Side-chain changes in a minibinder against bis(5'-nucleosyl)-tetraphosphatase

A tyrosine, the first of three in a row along one strand, lay amid the site on the target, bis(5'-nucleosyl)-tetraphosphatase [asymmetrical]. Facing it was a helical minibinder of 88 residues. All structures and binding effects described here were computed rather than measured.

Target sequence: MTREHSAGAVIYRVENGQLKFLILKYGLGHWDFPKGNVEKGESEIETVKREIEEETGIKDIEIIGGFKESVGYYYRMHGKLIYKTVNYYLAKTQQKDVRLSYEHEDYAWVTLDEALKYLKHKNSINVLTKAYTFLKTNLGDFK

Starting binder sequence: DEEEEEEEILEVVELMVKLFGYSPSDKEKLAELYRLYREAEKYGASKEEIEFLSMEFQDLIEEKGFKEAFEYMKEEAKKLIEKYKKKQ

Modelled complex:
Amino acid sequence: MTREHSAGAVIYRVENGQLKFLILKYGLGHWDFPKGNVEKGESEIETVKREIEEETGIKDIEIIGGFKESVGYYYRMHGKLIYKTVNYYLAKTQQKDVRLSYEHEDYAWVTLDEALKYLKHKNSINVLTKAYTFLKTNLGDFK
Amino acid sequence: DEEEEEEEILEVVELMVKLFGYSPSDKEKLAELYRLYREAEKYGASKEEIEFLSMEFQDLIEEKGFKEAFEYMKEEAKKLIEKYKKKQ
Repeated sequence: MTREHSAGAVIYRVENGQLKFLILKYGLGHWDFPKGNVEKGESEIETVKREIEEETGIKDIEIIGGFKESVGYYYRMHGKLIYKTVNYYLAKTQQKDVRLSYEHEDYAWVTLDEALKYLKHKNSINVLTKAYTFLKTNLGDFK
Repeated sequence: DEEEEEEEILEVVELMVKLFGYSPSDKEKLAELYRLYREAEKYGASKEEIEFLSMEFQDLIEEKGFKEAFEYMKEEAKKLIEKYKKKQ
């Protein structure tokens, strides 16, 4: 059994007093957050910044301290069973414009309620819900 | 080679059975599903797509049970295979 480790982020903006989160559409029509494998010599935060820029073109981010959510799952590829873990961070941006990499079919800026119509995977829903709760607890009211 | 690839699938299936306690009937379905994932991989399906199918399967087992999850994921895997066949 092989292990993999990735880092990613829930990216948010504040728009008219509301929290808007970035979700990306993948080739199967499913939606998720940007993430990528942590490379040798790279911190998780360096990975997050690199993957966000590569996948979305967003350079203007602030990593929000005190939030990190971990998920893990099994998959099979190249004749191996792989256990993958992902640490999700929280990133604020002022940049609304997204320039997608070739791997993504679309993107959306969504509220939590809107995201529930798009996200199907329990891990993604849980990570976003926890990010939302963290922001409401630590940043106050968004009208 | 095809025989080596089949042995690899069966080895992974045995590991999953040990981890999750699948029945003999479910074991055969899991092998069938992994053959479909291998076929999608050969046609060019991405790592992210295979990861998503795997995560969705686990979620559906909890929600609907193994048989229903298998039938749904079998169709999703076939769609993925067809997507990449059309790119050939």

Each trial altered the best design so far, called the reference, and was judged against it.

In trial 1, the binder was altered by Glu51Val and Met55Thr, and its predicted grip was greatly loosened. In the reference's third helix, Glu51 had made a hydrogen bond to target Tyr73 and a salt bridge to target Lys84, while Met55 lay against target Tyr73 and His121. The variant could not be placed reliably, so its contacts were unknown, and neither change could be blamed alone. Both were discarded.

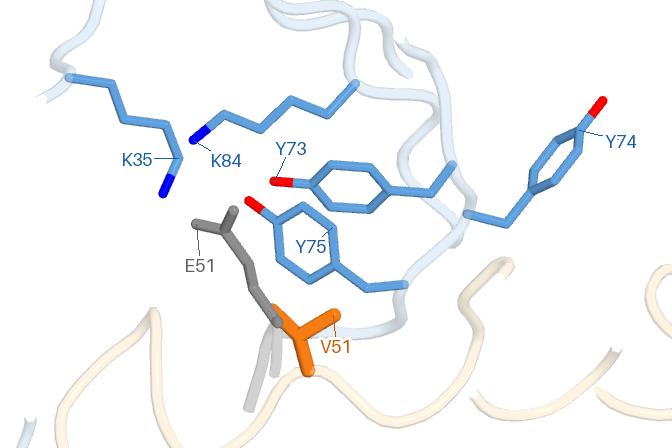
Glu51Val laid onto the reference pose, with the old side chain gray, the new one orange, and target residues including Tyr73 and Lys84 blue. Dashes in these pictures mark polar contacts in a single prediction; the discussion ignores those that don't recur across predictions.

In trial 2, Lys47Glu and Leu53Gln pushed predicted binding downward and were dropped. In the third helix, Lys47's salt bridge to target Glu4 gave way to a pairing of negative charges, and Gln53 lost the leucine's contact with target Leu28. Repulsion, lost hydrophobic packing or both may have been responsible.

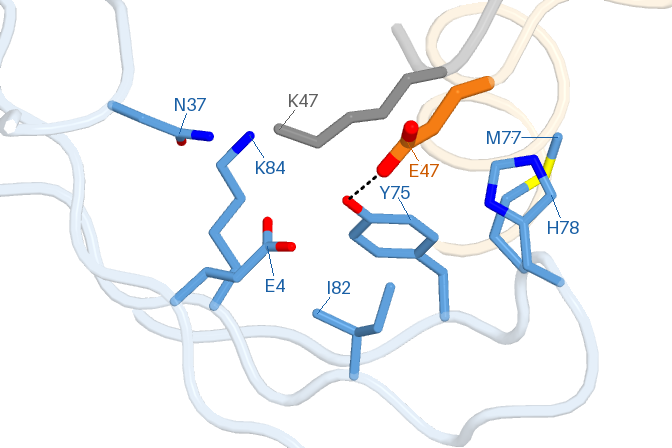
Lys47Glu beside target Glu4, Asn37, Tyr75 and Met77.

Phe20His and Asp59Trp, in trial 3, were predicted to disfavor complex formation strongly. His20, in the first helix, still rested on target Tyr74. Trp59, in the third, touched target Lys122 but lacked the aspartate's hydrogen bonds to that residue's backbone and to target His121. A small acid may have suited this lysine-bearing loop better, although the changes were not separated. Neither was kept.

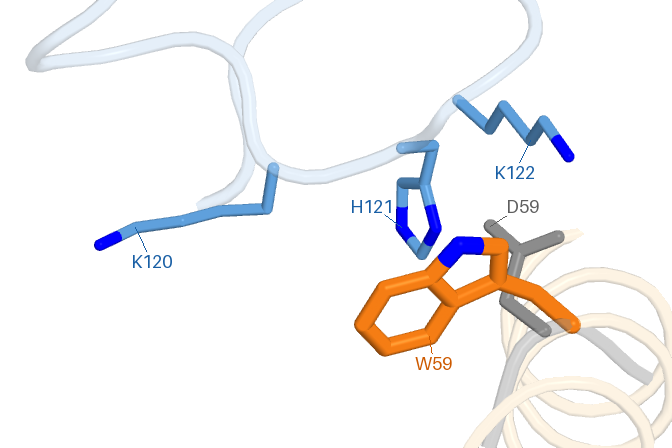
Asp59Trp beside target Lys120, His121 and Lys122.

The binder with Met55Gln, in trial 4, was predicted to outbind the reference, and replaced it. Glutamine lay against target Tyr73 and His121 as methionine had. Target His121 now formed a hydrogen bond with the backbone of binder Phe52 instead of with binder Asp59, while binder Glu41 lost its salt bridge to target Arg76. A polar side chain of similar length perhaps suited these polar rings better.

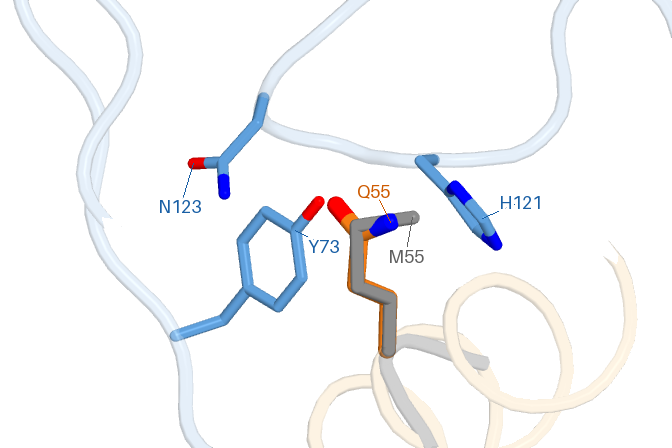
Met55Gln with target Tyr73, His121 and Asn123.

Trial 5 altered the binder by Val12Ser and Ser46Thr, thereby tightening its modelled grip. In the first helix, Val12's packing against target Arg76, Lys80 and Leu81 was exchanged for a hydrogen bond from serine to Arg76. Binder loop position 46 only grazed target Met77, before and after. The new bond offered a plausible explanation, but neither change was tested alone. Both joined Gln55 in the reference.

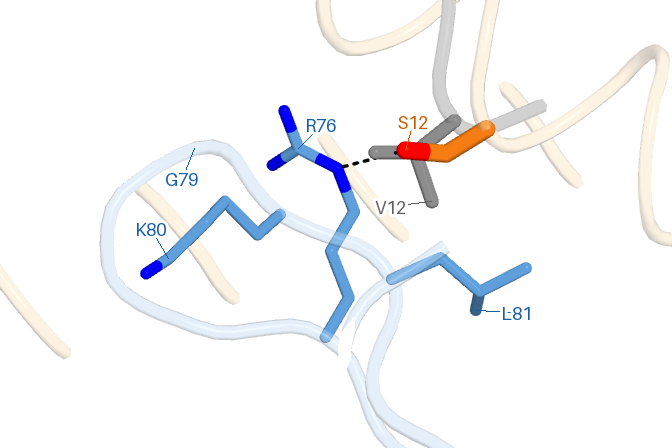
Val12Ser with target Arg76, Gly79, Lys80 and Leu81.

Leu19Ala, in trial 6, moved predicted binding essentially nowhere and was not adopted. Shortening this first-helix side chain removed most of its contact with target Tyr74. Binder Met16 and Phe20 also lay against that ring, perhaps making the leucine dispensable.

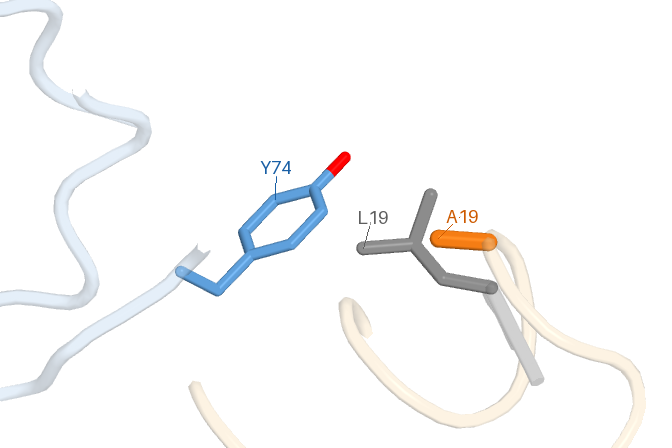
Leu19Ala beside target Tyr74.

In trial 7, Arg38Val and Glu49Asn were predicted to leave complex formation about the same. Position 38, in the binder's second helix, went from no lasting contact to brushing target Arg76. Asn49, in the third, met target Leu28 as glutamate had, suggesting that this contact needed no charge. The reference stood.

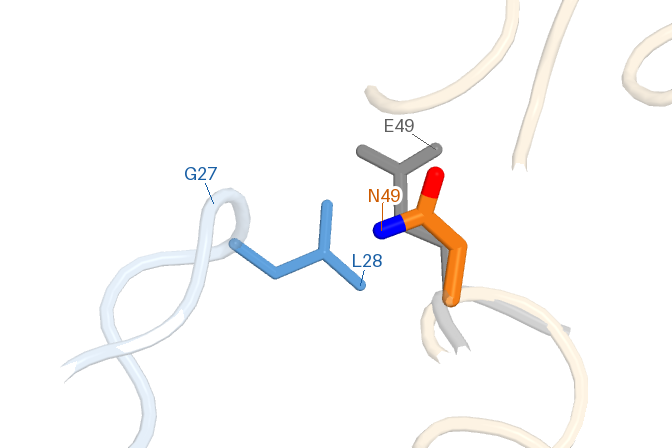
Glu49Asn beside target Gly27 and Leu28.

The binder with Gln55Trp, in trial 8, underperformed the reference in predicted binding and was set aside. The indole kept the old partners, reached target Val71 and Asn123, and hydrogen-bonded to target His121, which lost its bond to the backbone of binder Phe52. A bulky, rigid ring may have fitted less comfortably despite touching more surface.

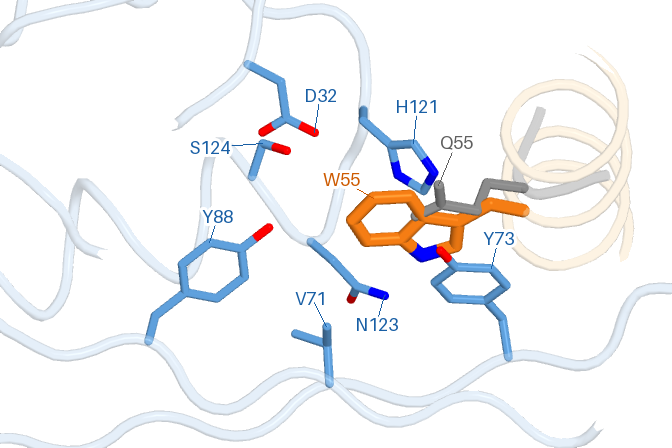
Gln55Trp among target Val71, Tyr73, His121 and Asn123.

In trial 9, the binder was altered by Glu8Leu, and its computed grip stayed much as it was. The first-helix glutamate had only skimmed target Arg76 and Gly79. Leucine hydrogen-bonded to that arginine through its backbone, an interaction that made no direct use of its hydrophobic side chain. The change was not retained.

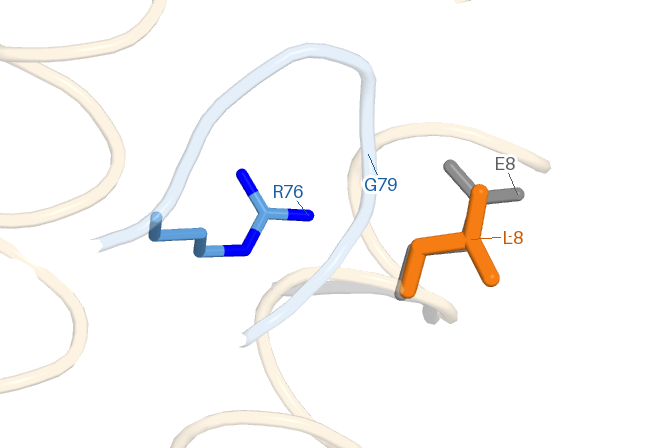
Glu8Leu near target Arg76 and Gly79.

Glu41Asn and Glu51His, in trial 10, pushed predicted binding sharply downward and were rejected. In the second helix, Glu41 had lain against target Met77 and His78 and hydrogen-bonded to the latter's backbone, whereas the shorter asparagine scarcely reached them. His51 hydrogen-bonded to target Tyr73 and Tyr75 but gave up the salt bridge to target Lys84. Either loss could have mattered.

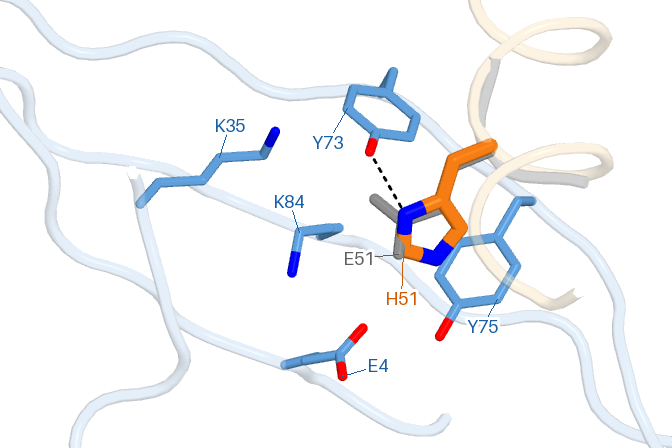
Glu51His among target Glu4, Tyr73, Tyr75 and Lys84.

In trial 11, Ile50Leu and Phe52Ser left modelled complex formation largely unaffected. In the third helix, Leu50 preserved the isoleucine's contact with target Met77. Ser52 lost the phenylalanine's packing against target Leu28 and His121, but still touched target His30 and hydrogen-bonded to His121. The ring thus seemed unnecessary, at least alongside Leu50. Neither change was carried forward.

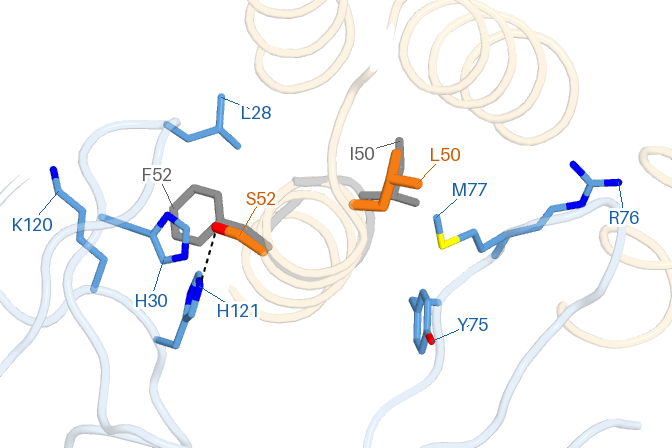
Phe52Ser and Ile50Leu with target Leu28, His30, Met77 and His121.

The binder with Glu8Lys, in trial 12, roughly matched the reference in predicted binding and did not replace it. Lysine, like glutamate, made only glancing contact with target Arg76 and Gly79. Tolerance of an acid, a base and a leucine suggested a position at the rim of the interface.

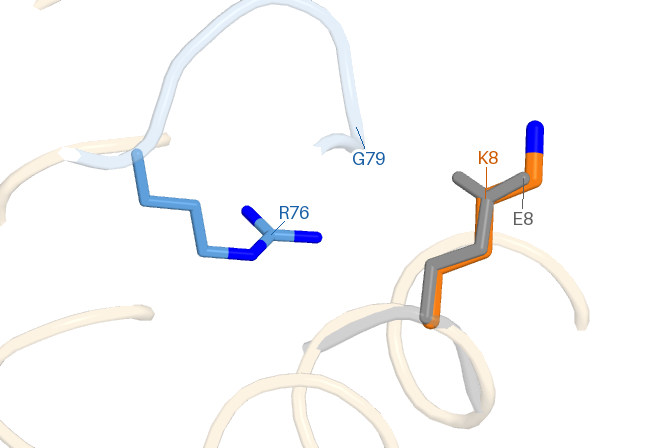
Glu8Lys near target Arg76 and Gly79.

Trial 13 altered the binder by Glu51His and Leu53Glu, which greatly loosened its expected grip. No dependable arrangement of the complex emerged, so new contacts could not explain the result. The changes removed the acid paired with target Lys84 and put a charge where leucine had met target Leu28, either of which might have been costly. Both were abandoned.

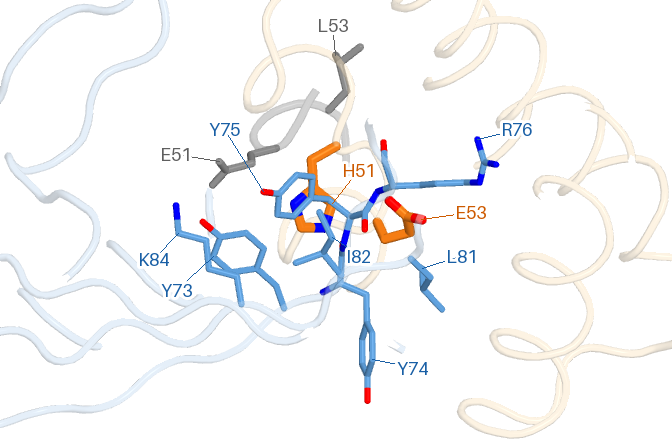
Glu51His and Leu53Glu laid onto the reference pose, with target Tyr73, Tyr75 and Lys84.

In trial 14, Gln55His pushed computed binding downward, and glutamine stayed. Histidine kept the packing against target Tyr73 and His121 and added hydrogen bonds to target His121 and Asn123, so the contacts did not explain the decline. As with tryptophan, a ring may have been less adaptable than a flexible chain.

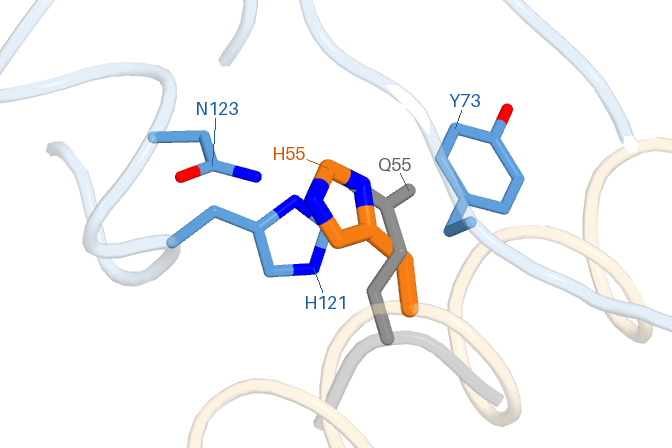
Gln55His with target Tyr73, His121 and Asn123.

Glu51Trp, in trial 15, was predicted to disfavor complex formation and was not kept. Tryptophan extended the packing to target Lys35 and Val86 but forfeited the hydrogen bond to target Tyr73 and the salt bridge to target Lys84. The backbone bond from binder Phe52 to target His121 also disappeared. This isolated change suggested that glutamate's polar interactions were worth more than added bulk, even with the like charge of target Glu4 nearby.

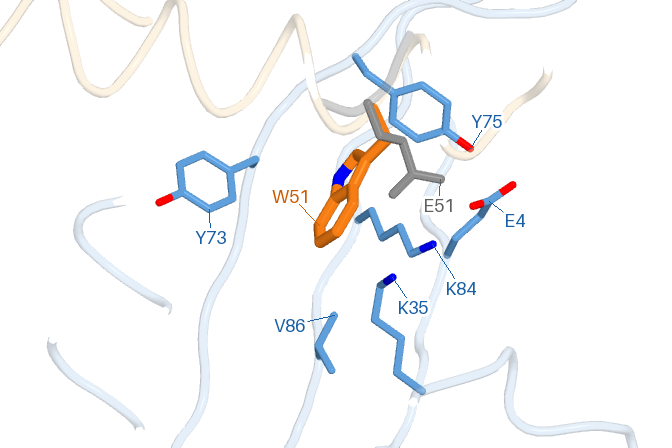
Glu51Trp among target Lys35, Tyr73, Tyr75, Lys84 and Val86.

The binder with Lys47Tyr, in trial 16, was predicted to bind about as well as the reference, which stood. Tyrosine lost the salt bridge to target Glu4 but removed a positive charge near target Lys84, stayed against target Tyr75 and Met77, and hydrogen-bonded to target His78. These effects may have balanced, implying that the salt bridge was replaceable.

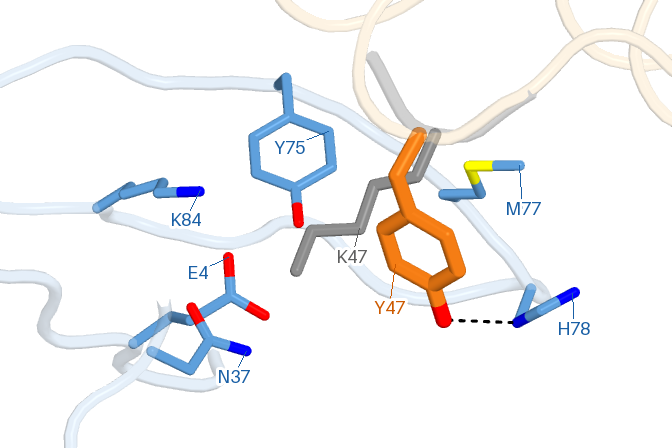
Lys47Tyr among target Glu4, Tyr75, Met77, His78 and Lys84.

The best design overall came from trial 5. It carried Val12Ser, Ser46Thr and Met55Gln, had a confidently modelled interface, and was predicted to bind far better than the starting binder.

Final binder sequence: DEEEEEEEILESVELMVKLFGYSPSDKEKLAELYRLYREAEKYGATKEEIEFLSQEFQDLIEEKGFKEAFEYMKEEAKKLIEKYKKKQ

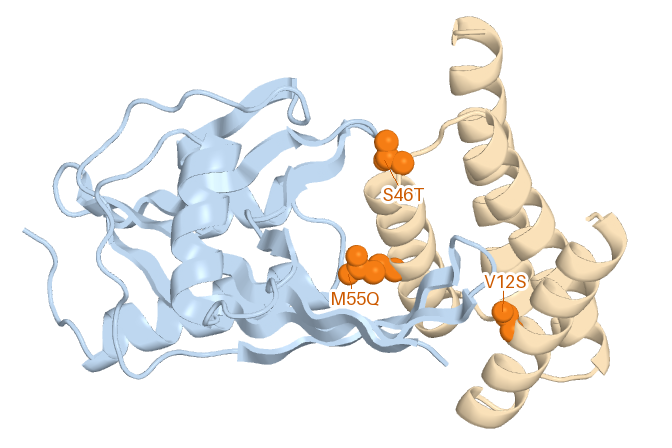
The whole final complex, with the target pale blue, the binder pale orange, and side chains that differ from the start as orange spheres.

Against this target, the predictions favored a binder whose third helix carried much of the interface, with glutamate at 51 facing target Tyr73 and Lys84 and a flexible, polar glutamine at 55 against target Tyr73 and His121. They also favored a small hydroxyl side chain at binder position 12, facing target Arg76, together with threonine at 46. Paired changes gave more tentative support for keeping Glu41 at target His78, hydrophobic Leu53 on target Leu28, Asp59 at target Lys122 and Phe20 on target Tyr74.

Binder positions 8, 19, 38, 49, 50 and 52 tolerated the replacements tried, and 47 accepted lysine or tyrosine. The predictions argued against replacing Glu51, putting aromatic rings at 55 and, less certainly, placing an acid at 47 beside target Glu4. At 51 and 55, they favored a suitable charge and shape over additional contacts.